The target is a GGDEF domain-containing protein from an unclassified member of the candidate division Zixibacteria, and the sequence used may represent a single domain of it. The site comprises an exposed strand and neighbouring helices and loops, mixing charged side chains with hydrophobic ones.

Target sequence: MLKVPWTIWITGLSGSGKTTIAKRLLDMFASRNEKVEYLRLDEIRQVITPNPAFTREEREYVYRSSVYIANILNRHNISVVIDSVDGEGTGRALCRQMIENFGVIYIQCPLEVCIERERVRTDRAKIEKLYERAIQGELKIAGYGNPYAHEEFPFLVIDSDQLTPDQAARRIFDALRGNQGQESRDGGEKF

Starting binder, a 65-residue minibinder: QIVFEISADDLEDIDLMINYFVKNGYSDEEFKEKFKKYFEELKEEYGKEIVKFFLEIFEEEKEEQ

Predicted structure:
Amino acid sequence: MLKVPWTIWITGLSGSGKTTIAKRLLDMFASRNEKVEYLRLDEIRQVITPNPAFTREEREYVYRSSVYIANILNRHNISVVIDSVDGEGTGRALCRQMIENFGVIYIQCPLEVCIERERVRTDRAKIEKLYERAIQGELKIAGYGNPYAHEEFPFLVIDSDQLTPDQAARRIFDALRGNQGQESRDGGEKF
Amino acid sequence: QIVFEISADDLEDIDLMINYFVKNGYSDEEFKEKFKKYFEELKEEYGKEIVKFFLEIFEEEKEEQ
């Protein structure tokens, strides 16, 4: 069970809704004045690889940096949300090694739904053609854990094709709050 | 034969790379030179046809309709 401060990794395919869900979850904690930080991996990339080549080595550095920062934030009593594909699971594995109160939120979404969501995003016009060809059967998304690396011990599984972003965020929020209540119930809230 | 298989992580990196290229206004020559190492990794893992597939998508974006 997760004690505060916690770190969660919201993982899922591109198009699964993980970023939208993460933002809604952060809004819920912000409305309660709770110390939760959202670590955006694309923002970390802008700092640590300002002249990117997008190599696999650079991806590893981004993941390692994000886990290190999350651990520092946890030491300062700040809970952390990370969202990423992390298809090989190396980011999550490093979190399990380094972070005491860590959990994975697995966003489950059928591949064809993910592909259609990515295809229709207008702010990514160059990628639209890529996903059109994937729908036509010219590109398959595979590799470790098709859809991606196996997750044996998720803290929570969310079916993002069956829930709205608000519903998904609510389930995550409630699960995180329930763990806090369970960890402190013998001490009571009145302490 | 034209079915390409790519990992979710590599697809994410390609998405990020293309967005970076568009935002910074690189020419095709600048794009190819700047990302030469990435293209060699991609070609070694998936074969040269996947690189051609992605570069064709980039060229289609530059055509005015």

All structures and binding effects described here are computed predictions, not measurements. Each mutant is built on and compared with the working design, the best so far. Mutations always refer to the binder.

## Mutant 1: L11I+Y38K

L11I+Y38K ranks far better than the starting binder and becomes the working design. In binder helix 1, the branched Ile11 keeps target Leu130 and Ile141 as neighbours and trades Tyr131 for Ile127. In helix 2, Lys38 lies against target Phe54 as the tyrosine did, but adds a hydrogen bond to its backbone, despite the nearby positive charges of Arg56 and Arg59. Binder Lys34 also gains a hydrogen bond to the target Pro52 backbone. Better anchoring of this loop may contribute, although neither mutation is tested alone.

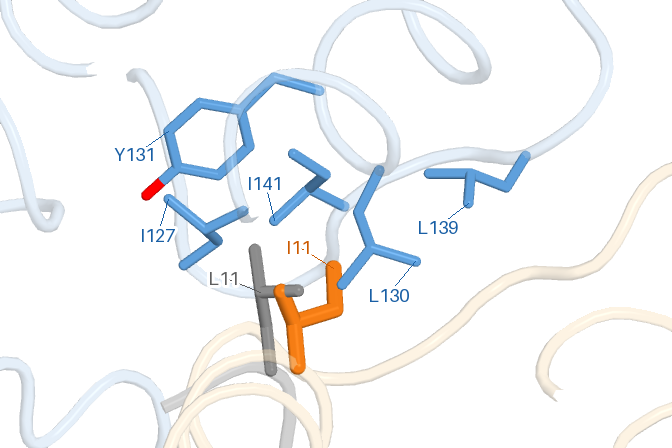
L11I, with the old side chain in gray, the new in orange, and target Ile127, Leu130, Tyr131, Leu139 and Ile141 in blue. Here and below, any dashes link polar atoms that lie close in one sampled model; the text follows the consensus of the predictions, so the two can differ.

## Mutant 2: V3I+F4M

This pair is predicted to be neutral and is not retained. Binder Val3 rests on target Leu139, whereas Ile3 only grazes Gly137 and Glu138. In the binder strand, Met4 preserves the hydrogen bonds to target Glu138 and Lys140, as might be expected of bonds made between backbones.

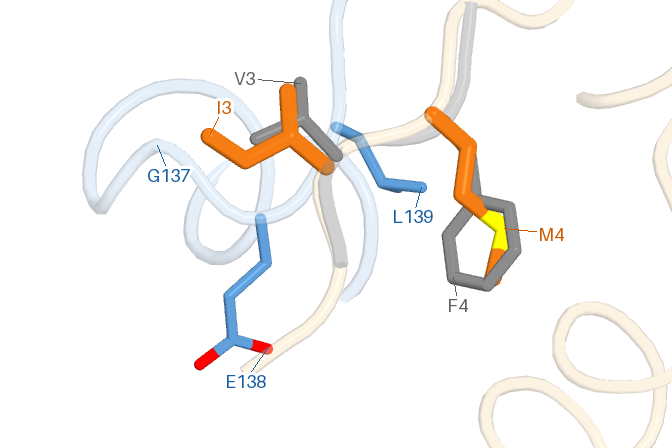
V3I and F4M beside target Gly137, Glu138 and Leu139.

## Mutant 3: Q1E+I11V

With Q1E+I11V, predicted affinity is essentially unchanged, and the working design stands. The binder's first residue loses only a marginal contact. Val11, one carbon shorter than isoleucine, still reaches target Ile141 but not Ile127 or Leu130, suggesting some latitude in side-chain size here.

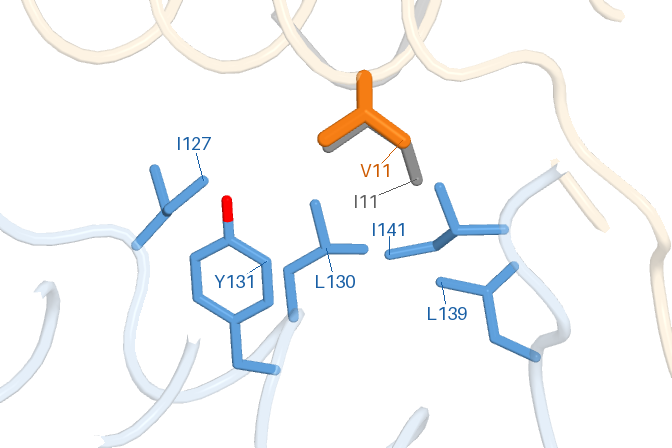
I11V among target Ile127, Leu130, Tyr131, Leu139 and Ile141.

## Mutant 4: E5Y+F35Q

Predicted affinity falls sharply for E5Y+F35Q, which is discarded. Binder Glu5 lies against target Lys140, and Phe35 in helix 2 covers target Ala53 and Phe54; neither replacement holds a steady contact. The binder shifts, and its Ile6 and Ala8 lose their backbone hydrogen bonds to the target strand. Either removing an acid beside a lysine or making a hydrophobic contact polar could be responsible.

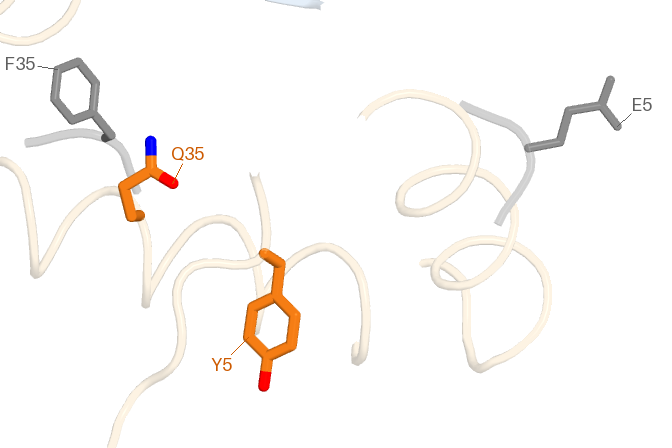
E5Y and F35Q, with the old binder laid onto the new pose and no target residue near enough to draw.

## Mutant 5: I6V+F53Y

The I6V+F53Y mutant ranks higher and becomes the working design. Val6, well suited to a strand, gives up contact with target Leu139 but keeps the backbone pairing with Lys140 and Ala142. In binder helix 3, Tyr53 stays on target Leu139 and exchanges contact with Arg133 for packing and a hydrogen bond with Glu138. The added hydroxyl is a plausible source of the gain, though the valine may share in it.

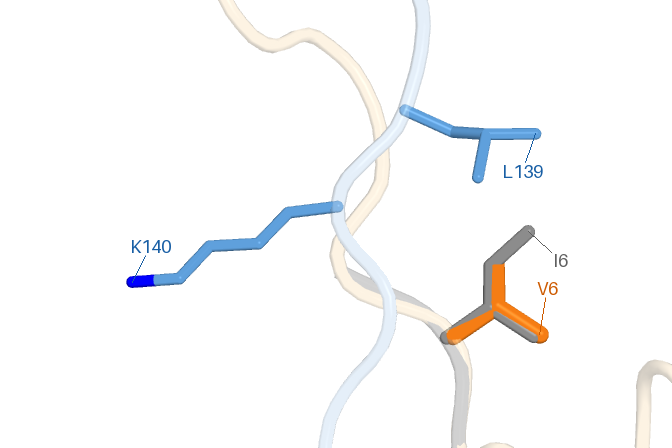
I6V next to target Leu139 and Lys140.

## Mutant 6: L16G+Y26L

L16G+Y26L is predicted to be strongly deleterious and is dropped. Leu16 in binder helix 1 presses on target Phe54, which glycine scarcely reaches, and the salt bridge from binder Asp15 to target Arg124 disappears. Glycine also tends to destabilize helices. Binder loop position 26 has no stable target contact in either form, so position 16 is the likelier cause, although an effect of Y26L on the fold remains possible.

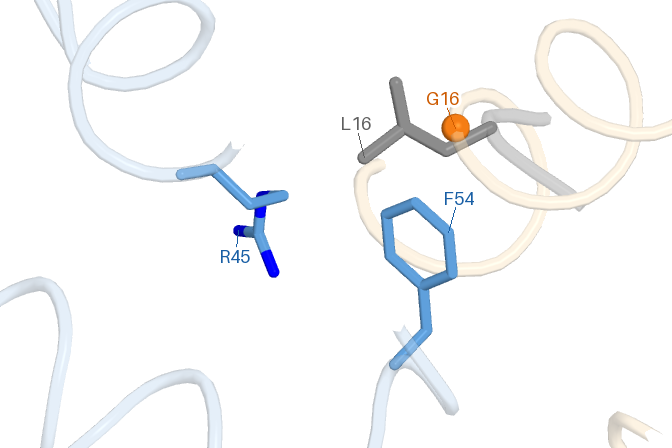
L16G near target Arg45 and Phe54.

## Mutant 7: K34W+F35W

The double tryptophan mutant K34W+F35W ranks far lower and is rejected. In the working design, binder Lys34 hydrogen-bonds to target Asn51 and the Pro52 backbone, while Phe35 sits on Ala53 and Phe54. The mutant cannot be placed reliably, so its contacts are unknown. Adjacent bulky rings may crowd this target loop, and tryptophan is a poor substitute for lysine's flexible hydrogen-bond donor.

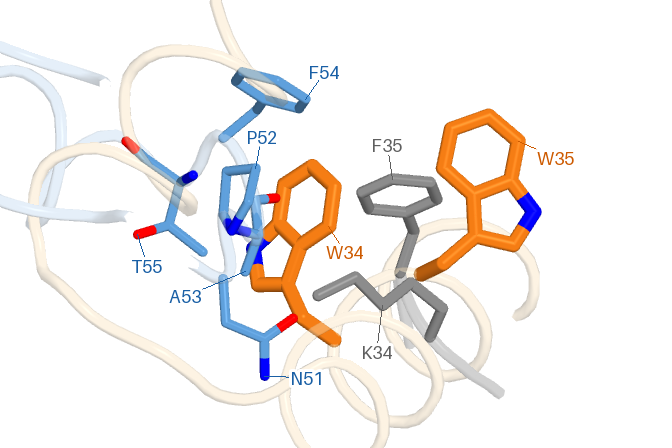
K34W and F35W laid onto the earlier pose, with target Asn51, Pro52, Ala53, Phe54 and Thr55.

## Mutant 8: F4L+D10S

Predicted affinity decreases greatly with F4L+D10S, and neither mutation is kept. Binder Leu4 maintains strand pairing and adds contact with target Leu139. In helix 1, however, Ser10 cannot form the salt bridge that Asp10 makes with target Arg56. That loss probably outweighs any relief of repulsion from target Glu88, particularly as methionine is tolerated at position 4.

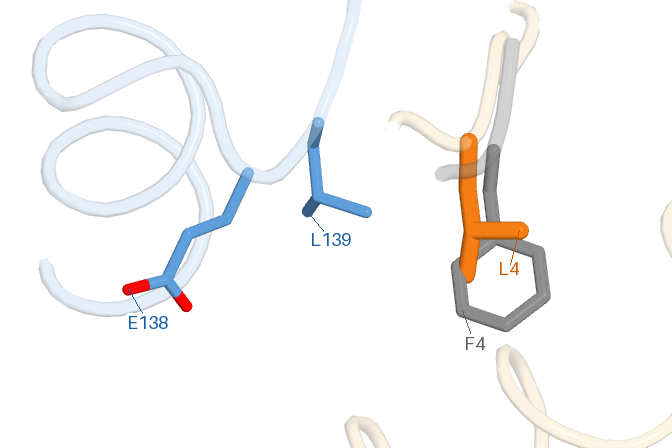
F4L beside target Glu138 and Leu139.

## Mutant 9: D9G+E12K

D9G+E12K ranks much worse, leaving the working design as it is. Binder Asp9, near the start of helix 1, lies against target Arg59 and hydrogen-bonds to the backbone of Asp86, Gly87 and Glu88; binder Glu12 contacts target Val85. No reliable binding mode emerges for the mutant. Losing the aspartate's grip on the loop and adding positive charge near the target's arginines are both plausible causes.

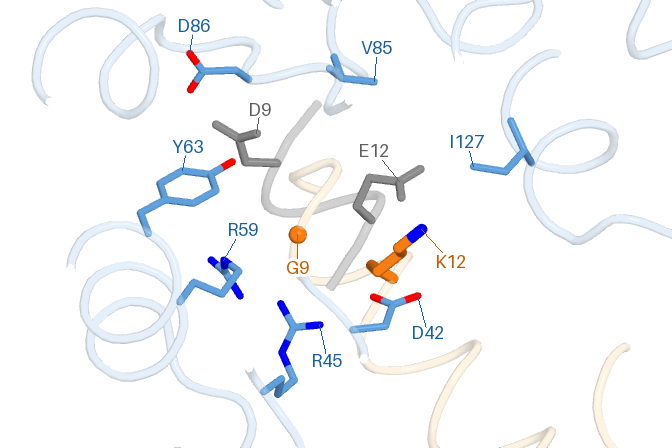
D9G and E12K with target Asp42, Arg45, Arg59, Tyr63, Val85, Asp86 and Ile127.

## Mutant 10: L16Q+E41D

For L16Q+E41D, predicted affinity falls steeply, and the pair is set aside. Binder Gln16 still meets target Phe54, but a polar amide is probably a poorer partner for the ring than leucine. In helix 2, Glu41 lies along target Thr55 and Arg56 and hydrogen-bonds to the Arg56 backbone. The shorter Asp41 keeps the charge but loses that bond and most of the contact.

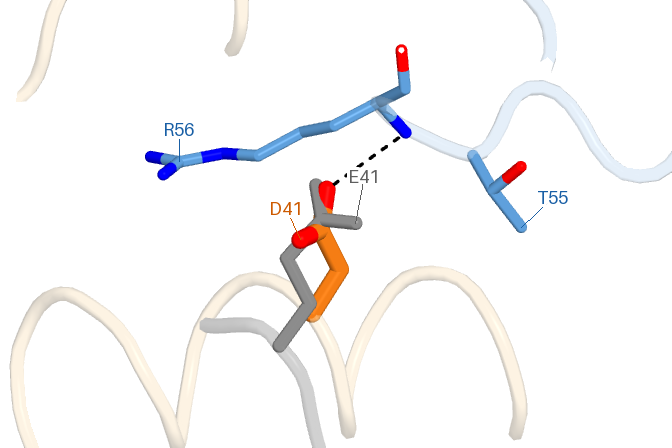
E41D beside target Thr55 and Arg56.

## Mutant 11: E45Q+Y53E

This combination is predicted to be highly deleterious and is not carried forward. E45Q removes the charge that binder helix 2 uses for a salt bridge with target Arg56. Y53E replaces the ring resting on target Glu138 and Leu139 with an acid that could repel Glu138. The mutant's placement is too uncertain to show which matters more.

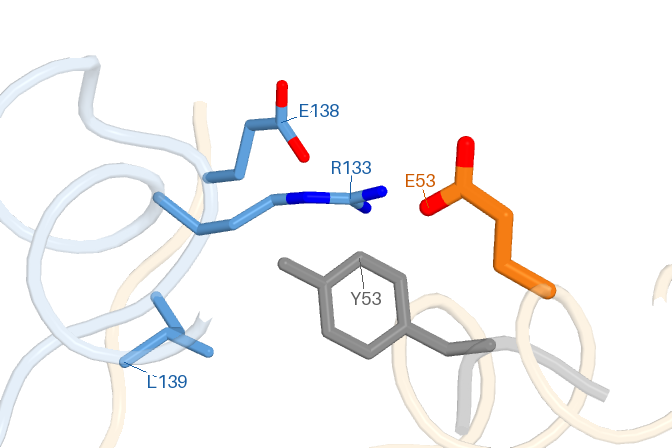
Y53E laid onto the earlier pose, with target Arg133, Glu138 and Leu139.

## Mutant 12: I14L+E45A

I14L+E45A ranks about level with the working design, which is kept. Leu14 in binder helix 1 makes fuller contact with target Leu130 than isoleucine does, while Ala45 forfeits the salt bridge to target Arg56. Unless these effects cancel, that bridge is dispensable, which points to Y53E as the main liability in mutant 11.

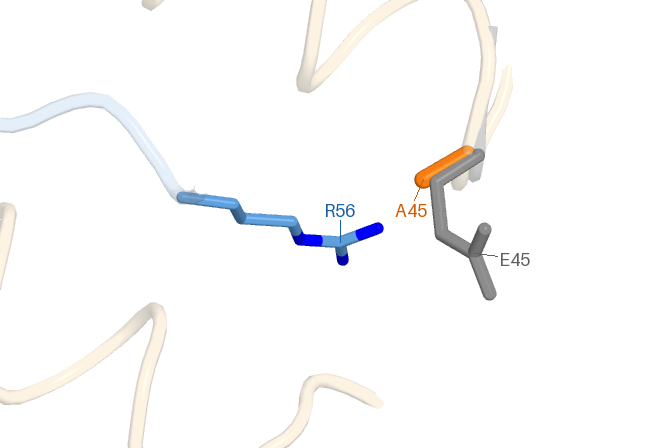
E45A next to target Arg56.

## Mutant 13: D13Y+F35S

A large decrease in predicted affinity accompanies D13Y+F35S, and it is rejected. Asp13 in binder helix 1 forms salt bridges with target Arg45 and Arg59, which a neutral tyrosine cannot replace. Serine is small and polar where binder Phe35 covers target Ala53 and Phe54. The mutant has no dependable pose, and either change could account for this.

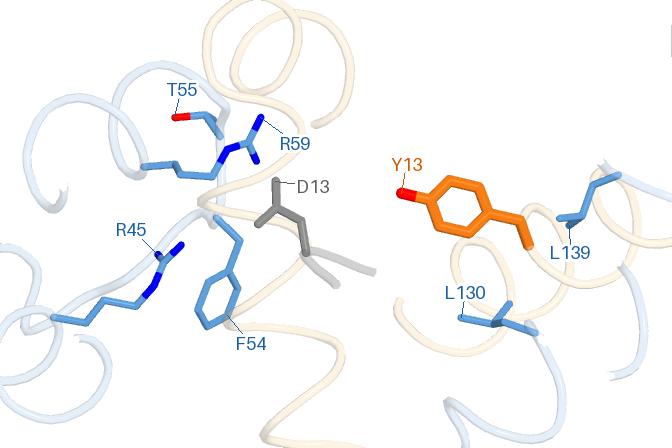
D13Y laid onto the earlier pose, with target Arg45, Phe54, Thr55, Arg59, Leu130 and Leu139.

## Mutant 14: N19Q+E41D

N19Q+E41D ranks lower and is not adopted. Binder Asn19 only brushes target Arg124 and Ala125, so Gln19 has little contact to lose. Asp41 again falls short of target Thr55 and Arg56. This suggests that glutamate's length matters, and that L16Q adds to the larger drop in mutant 10.

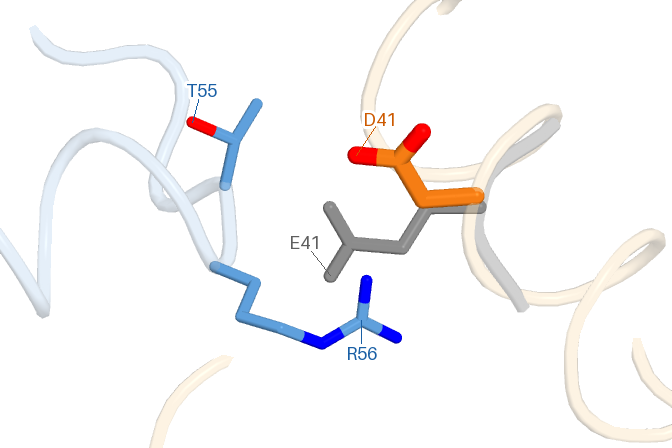
E41D with target Thr55 and Arg56.

## Mutant 15: F4I+K37Y

Predicted affinity decreases with F4I+K37Y, so the working design remains. Binder Ile4 keeps the backbone bond to target Lys140, and position 37 in helix 2 only skims target Thr55 as either residue. These contacts do not explain the result, although the loss of the hydrogen bond from binder Tyr53 to target Glu138 may contribute.

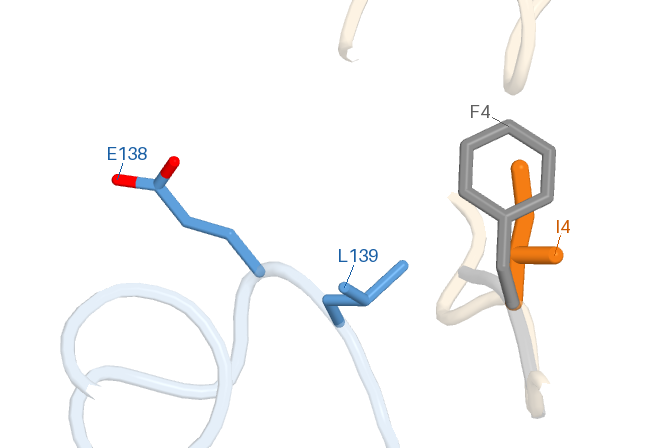
F4I near target Glu138 and Leu139.

## Final design and preferences of the site

The best design is mutant 5, which carries I6V+L11I+Y38K+F53Y. It ranks far better than the starting binder, and its interface is predicted with confidence.

Final sequence: QIVFEVSADDIEDIDLMINYFVKNGYSDEEFKEKFKKKFEELKEEYGKEIVKYFLEIFEEEKEEQ

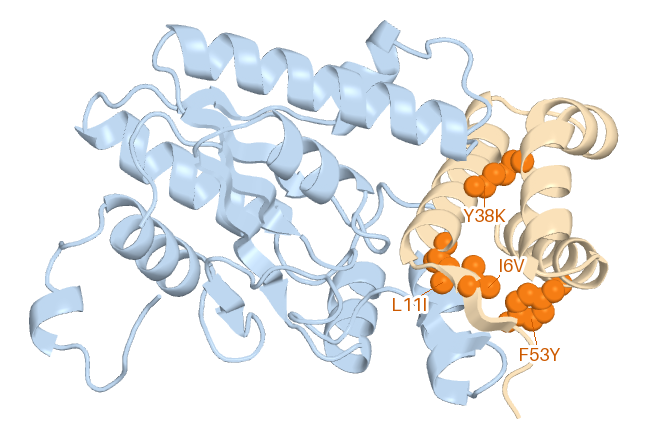
The final complex, with the target in pale blue, the binder in pale orange and side chains that differ from the start as orange spheres.

Because the mutations come in pairs, preferences at single positions are inferences. The predictions favor a binder strand whose backbone, at positions 4, 6 and 8, pairs with target Lys140 and Ala142. They also favor acids in binder helix 1: Asp9 against the target loop from Asp86 to Glu88, Asp10 at target Arg56, and Asp13 at target Arg45 and Arg59.

Target Phe54 appears best served by hydrophobic binder residues, Leu16 and Phe35, with binder Lys34, Lys38 and the full-length Glu41 hydrogen-bonding to the surrounding target backbone. Elsewhere, a branched aliphatic residue at binder position 11 suits target Ile141, and binder Tyr53 offers both a ring for target Leu139 and a hydroxyl for Glu138.

Binder positions 1, 3, 14 and 45 seem more tolerant. The predictions disfavor removing the helix 1 acids, shortening Glu41, putting an acid at position 53, placing small or polar residues at 16 or 35, and crowding 34 and 35 with tryptophans.